Side-chain replacements in a minibinder against a Bacteroides DUF1573 protein

An arginine on a loop of the target, a DUF1573 domain-containing protein from Bacteroides, places a positive charge beside a patch of valine, leucine and proline side chains. A helical minibinder of 66 residues is modelled against this surface. Every structure and effect described here is computed, and none rests on measurement.

Target sequence: MNDMNLNGPLLYSIFLWLFVSVTSCSHRTSQNQENNVFTAQVTFNDSIHDFGTFSSDNPTQKYIFFFMNRSNVPAVILNVTPSCRCISTEYTREVVLPGKSGKVEVTFDGTKSAVGYFDKSVQIRMNSPHTYTLNIKGHME

Starting binder: QSDEEKKQFKKQFKQFVKEFYEERIEGGDETEEEVEKYIEKFVKQFPEAYEYYKEVKEELKKEKQQ

Backbone model:
């Protein structure tokens, strides 16, 4: 024994991630947002993509934005809101564990847009007070 | 300190689950069953978290009825 009491379910894997982060070096490197152990922080590899110039004969353009969970807590995309009906998205629906990556695929549908320059955004909310913004731009001819 | 940390963890886990359900269902295009699938996939990796999750679901269900 097992003098360790097992009546609280064995959450050791989650606790290990959370407790190691809090206890090991925490008093100086702490995020100081630490009142909520489920507040995630992610980093996108890039947040702006330019499709350049493309023909209206090939009006569908896609790009995948990748992010990494930089926090010691699970991260999840809660909502993805494009600025235009010309944009659709697919994104990682699963919980993204610390150190793991997820993605947001953005599809511009030029059949729902006029020819010319465009500059559109996609807002991403996660279990975080920070809202992430991705941007796509280009010139459809 | 362990007991206080466990209590705080449970409270924050409940908040995490609540946001997951509310935002993906009310603010999105997913059903309760679809969202439950993603949460269960996560919590089933940790059997004791799954028991907390079941308890949290019942608590949130009661809160909606009020």
């Amino acid at each position: 024994m097992n003098d360790m009491n097992l009546n609280g379910p064995l959450l050791y894997s989650i606790f290990l991630w959370l407790f190691v982060s809090v206890t090991s070096c925490s008093h100086r490197t702490s995020q100081n947002q630490e009142n909520n152990v489920f507040t995630a922080q992610v980093t996108f590899n890039d947040s702006i993509h330019d499709f350049g110039t493309f023909s209206s004969d090939n009006p569908t353009q896609k790009y995948i934005f990748f992010f990494m969970n930089r926090s010691n807590v699970p991260a999840v995309i809660l909502n993805v809101t494009p600025s235009c009906r010309c944009i659709s998205t697919e994104y990682t629906r699963e919980v993204v564990l610390p150190g793991k990556s997820g993605k947001v695929e953005v599809t511009f549908d030029g059949t729902k847009s006029a020819v010319g320059y465009f500059d559109k955004s996609v807002q991403i909310r996660m279990n975080s007070p920070h809202t992430y913004t991705l941007n796509i731009k280009g010139h459809m001819e | 300190q362990s007991d206080e940390e466990k209590k705080q963890f449970k409270k924050q886990f409940k908040q995490f689950v609540k946001e997951f359900y509310e935002e993906r269902i009310e603010g999105g295009d997913e059903t309760e069953e679809e969202v439950e699938k993603y949460i269960e996939k996560f919590v089933k990796q940790f059997p004791e978290a799954y028991e907390y999750y079941k308890e949290v679901k019942e608590e949130l269900k009661k809160e909606k009825q009020q």

Each candidate is compared with the parent sequence, the best design up to that point. Replacements are always in the binder, and the partners they touch are in the target.

The first candidate is Q45M, at a second-helix glutamine that grazes target L97. Engineered into the parent sequence, it loosens predicted binding. Methionine packs on L97, but the binder shifts and loses hydrogen bonds to target N35 and N79, which may outweigh the gain.

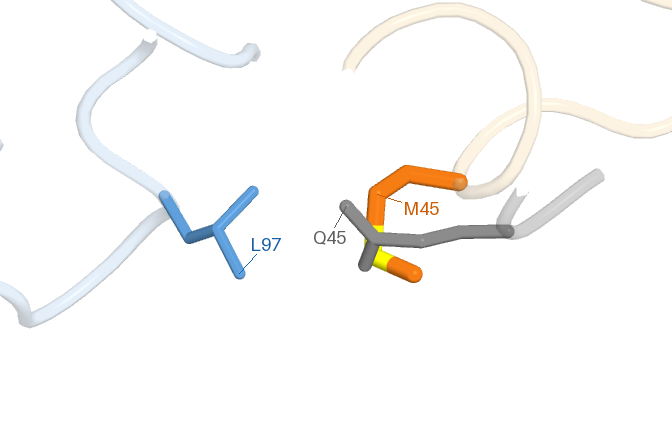
Q45M near target L97, with the old binder overlaid on the new pose; the old side chain is gray, the new one orange and target residues blue. Here and below, any dashes link polar atoms that lie close in one sampled model; the discussion ignores those that don't recur across predictions.

Y38R replaces a tyrosine lying against target R93 and E94. If we introduce it, we see much looser predicted binding. No reliable pose emerges, perhaps because a second positive charge is poorly tolerated beside R93.

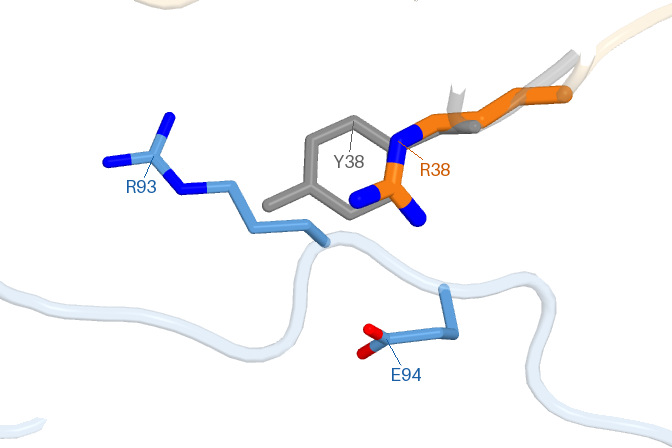
Y38R with target R93 and E94.

E23D+K41F alters a glutamate that packs on target L78 and pairs with R125, and a lysine that brushes E94. This variant is predicted to engage the target less strongly than the parent does. D23 keeps the salt bridge and F41 reaches V95 and L97, but the pose moves and binder Q12 leaves target V37. Neither replacement can be singled out.

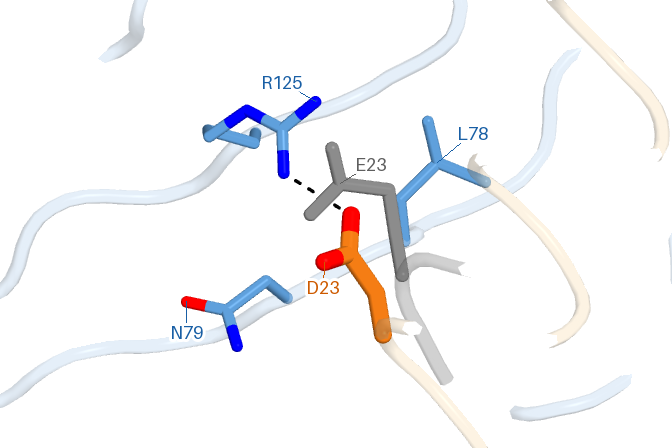
E23D with target L78, N79 and R125.

F42L+E48L changes a ring resting on target P74, V95 and L97, and a glutamate without a stable partner. The pair loosens modelled binding. L48 finds target F15, while L42 no longer reaches L97, so the smaller side chain may cover this nonpolar patch less well.

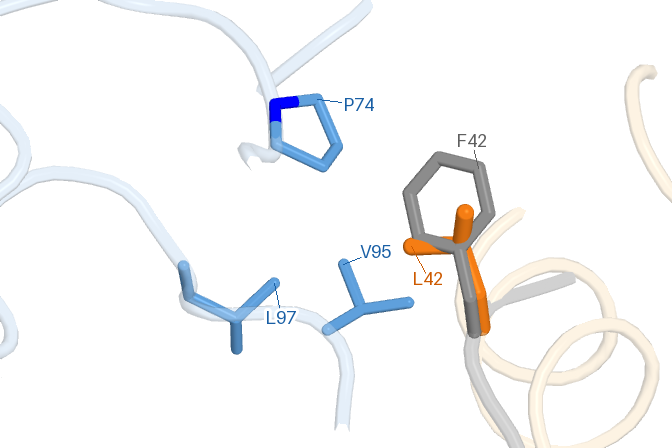
F42L with target P74, V95 and L97, the old binder overlaid on the new pose.

E23R+Q45M reverses the charge facing target R125 and again replaces the glutamine near L97. With both introduced, the prediction is far looser binding. R23 still packs on L78 but now sits against a like charge. Since Q45M alone costs less, repulsion from R125 plausibly adds to the loss.

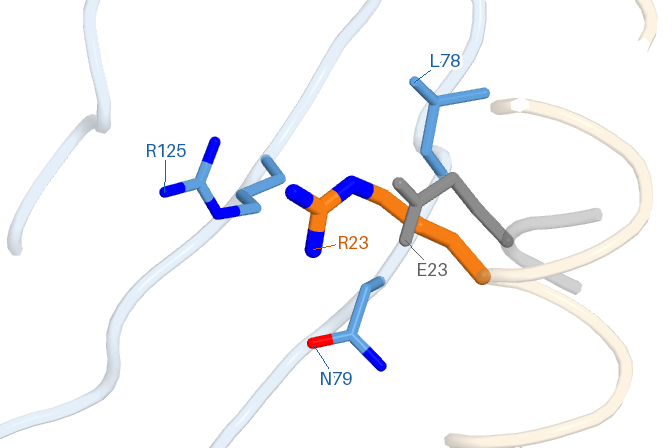
E23R with target L78, N79 and R125.

Q12E+Y38H replaces a glutamine hydrogen-bonded to the backbone of target N35 and V37, and the tyrosine on R93 and E94. The variant engages less strongly in the model. The binder adopts a different pose, in which H38 keeps both partners and E12 has no lasting contact, though either change could be responsible.

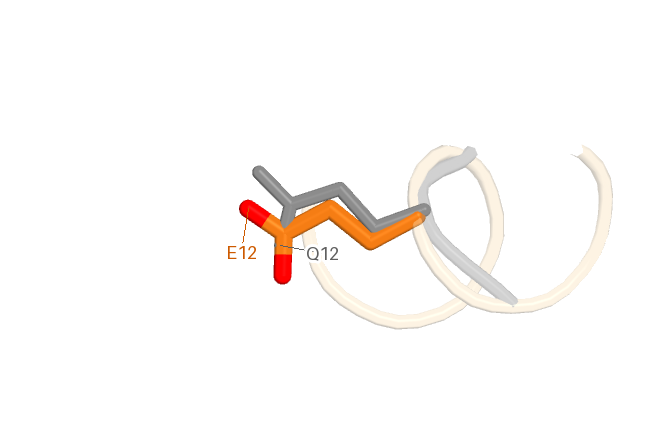
Q12E, with the old binder overlaid on the new pose and no target residue near enough to draw.

F20L shrinks a first-helix residue packed on target V76 and V95. It weakens predicted binding. Leucine keeps V76 but trades V95 for L78, suggesting that the broad ring fills this space better.

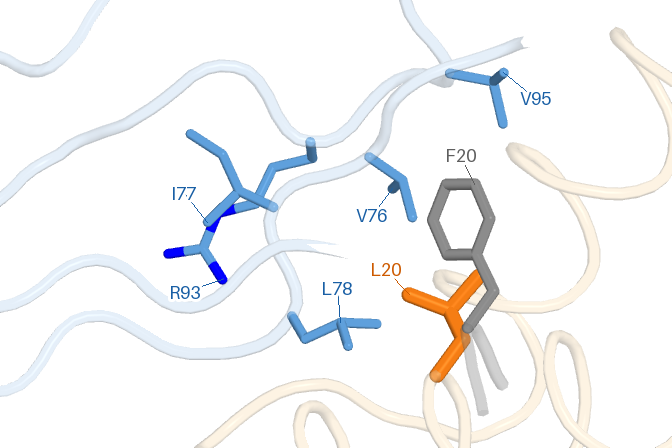
F20L among target V76, I77, L78, R93 and V95.

R24K+F42E replaces an arginine hydrogen-bonded to the backbone of target I77 and R93, and the ring on P74, V95 and L97. Here we see much looser computed binding, with no dependable pose. Lysine cannot reproduce arginine's spread of hydrogen-bond donors, and glutamate brings charge to a nonpolar patch; either could account for it.

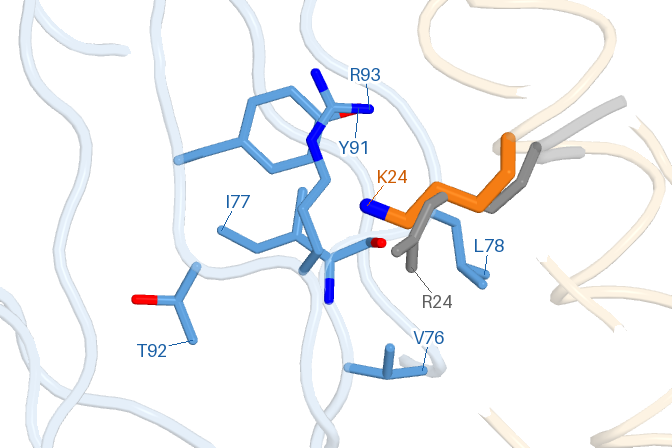
R24K near target I77, L78 and R93, with the variant overlaid on the earlier design's pose.

Q12D+Q15E changes the glutamine on target residues N35 to F38 and another with no regular partner. This variant is predicted to engage more strongly and becomes the parent sequence. D12 hydrogen-bonds to the V37 backbone and, through its own backbone, to N36, which E15 just grazes. The short aspartate may suit this loop, but the replacements are not separated, and the shifted pose also loses contacts, including binder D29's salt bridge to R93.

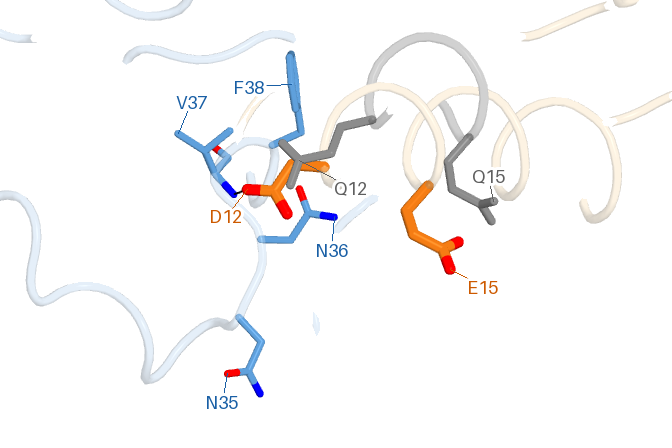
Q12D+Q15E with target N35, N36, V37 and F38.

F20M returns to the ring on target V76 and V95. In the new parent, it loosens predicted binding. Methionine holds only V76 as the pose shifts. Like leucine, it loses V95, which again points to a preference for the ring.

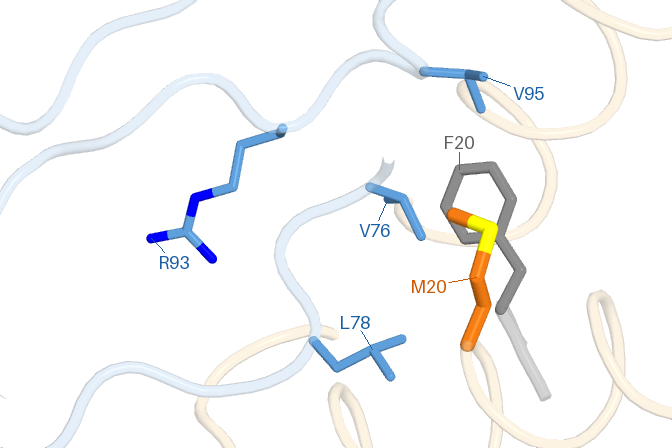
F20M with target V76, L78, R93 and V95.

F9L+F16Y alters two rings, the first touching target L18, F19, V37 and F38, the second F38, V76 and N127. Introducing them gives far looser predicted binding and no trustworthy pose. The added hydroxyl may fit badly among mostly nonpolar neighbours, although its effect is not isolated.

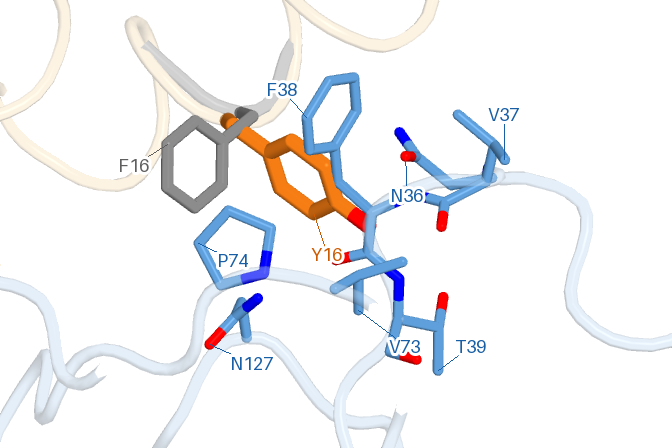
F16Y near target F38, P74 and N127, with the variant overlaid on the earlier design's pose.

E23D+E30Q changes the glutamates paired with target R125 and R93, respectively. The variant engages much less strongly in the model. D23 retains its salt bridge, whereas Q30 hardly meets R93. Neutralizing position 30 may contribute, although binder D29 regains R93 and the shift also draws D12 away from V37.

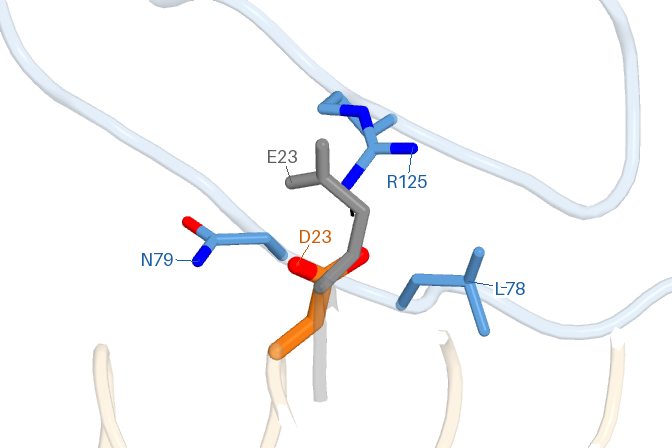
E23D beside target L78, N79 and R125.

F16L+R24I replaces the ring on target F38, V76 and N127 and the arginine bonded to I77 and R93. Together they greatly loosen predicted binding, leaving no credible pose. Isoleucine's side chain cannot donate hydrogen bonds and leucine offers less surface, so both are plausible causes.

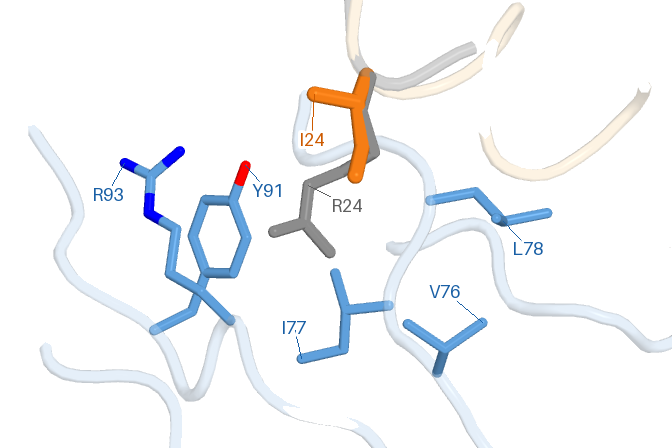
R24I near target I77, L78 and R93, with the variant overlaid on the earlier design's pose.

F16Y+R24V acts on the same ring and arginine, with the same target partners. Once they are introduced, computed binding is far looser and the pose is unresolved. Valine likewise lacks side-chain donors, but its share of the loss cannot be distinguished from tyrosine's.

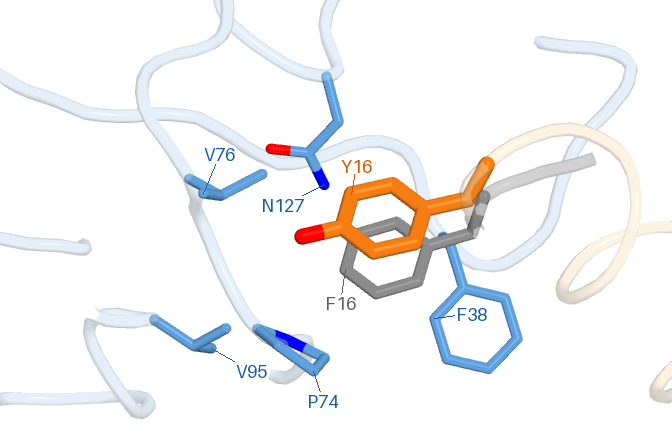
F16Y near target F38, V76 and N127, with the variant overlaid on the earlier design's pose.

E5Q+E23D changes a glutamate skimming target V22 and the one on L78 and R125. This variant is expected to engage less strongly. Q5 has no steady partner and D23 keeps both of its own, so the contacts explain little.

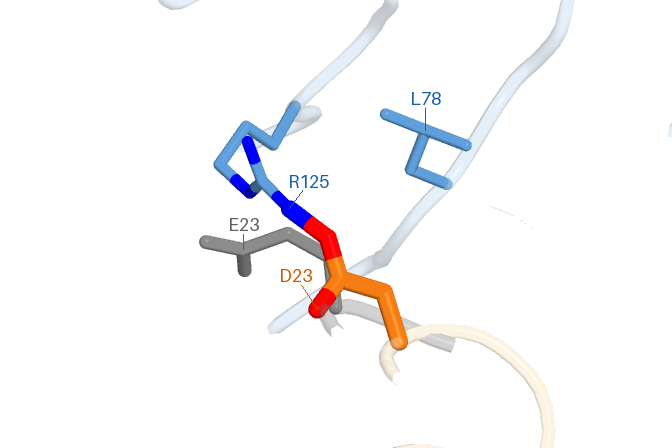
E23D with target L78 and R125.

E23L removes the charge from the residue on target L78 and R125. Engineered into this parent, it loosens predicted binding. Leucine packs on L78 and N79 and bonds to N79 through its backbone, but the salt bridge goes and binder D12 slips off V37 and F38. In this background, those losses seem to dominate.

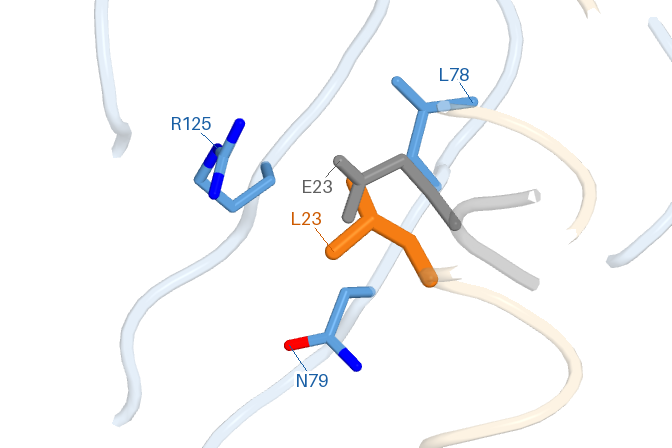
E23L with target L78, N79 and R125.

F13L trims a ring packed on target F38. If we introduce it, we see tighter predicted binding, and it is carried into the parent sequence. Leucine still touches F38, while the pose shifts so that binder F20 reaches L78 and E23 hydrogen-bonds to N79. The smaller residue may let the helix settle better, despite lost contacts with target V37 and V76.

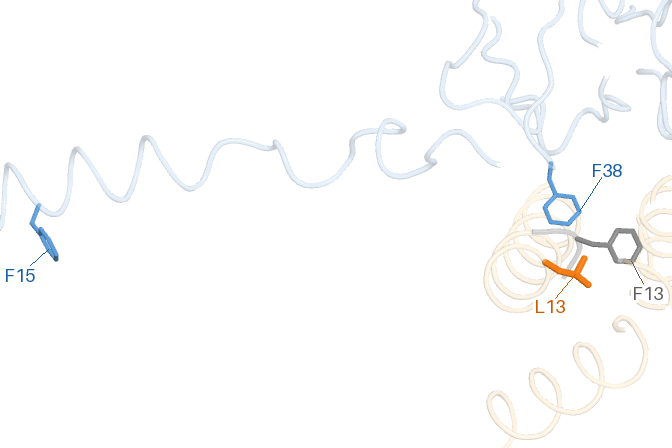
F13L with target F15 and F38.

F9I+E23L replaces a ring now on target V37 and F38, and the glutamate now touching L78, N79 and R125. The variant is predicted to engage more strongly than its parent and is retained. I9 has no stable contact, while L23 packs on all three partners and bonds to N79 through its backbone. Binder F16 gains L78 and F42 gains A75. Because E23L alone was unfavourable earlier, any benefit from it probably depends on F13L, F9I or both.

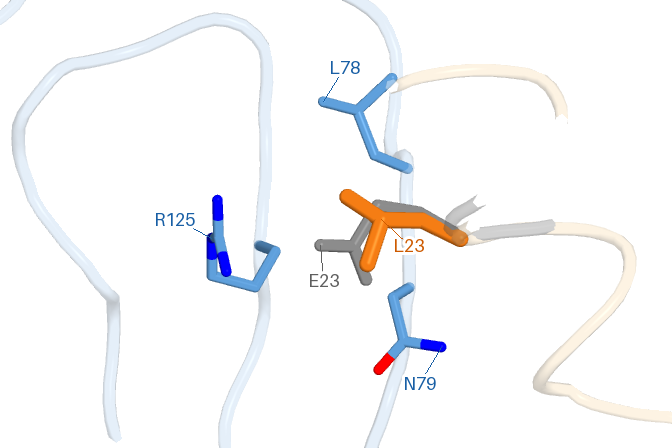
E23L among target L78, N79 and R125.

The best design overall carries F9I+Q12D+F13L+Q15E+E23L. Its predicted binding is far stronger than the starting binder's, and its interface is modelled with confidence.

Final binder: QSDEEKKQIKKDLKEFVKEFYELRIEGGDETEEEVEKYIEKFVKQFPEAYEYYKEVKEELKKEKQQ

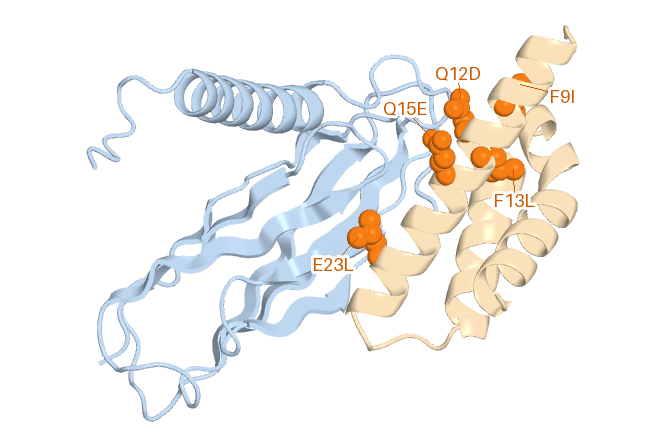
The final complex, with the target pale blue, the binder pale orange and side chains that differ from the start as orange spheres.

For this target, the predictions favor a nonpolar centre with charged residues around it. Binder F20 covers target V76 and L78, F16 meets F38, L78 and N127, and F42 lies across P74 to V76 and V95. Phenylalanine is preferred at these positions, with direct evidence at 20 and only paired replacements at 16 and 42. Beside target F38, the favored residues are smaller: leucine at 13 and aspartate at 12, the latter introduced together with E15.

Around target R93, the predictions favor keeping binder R24 for its hydrogen bonds to the target backbone, Y38 for packing, and D29 and E30 for salt bridges. Binder K41 pairs with target E94, and E19 with R125. Position 23 takes glutamate or leucine depending on the surrounding sequence. The models argue against arginine at 23 or 38, aspartate at 23, methionine at 45, and leucine or methionine at 20, and they show that an added local contact need not improve predicted binding when the whole binder moves to make it.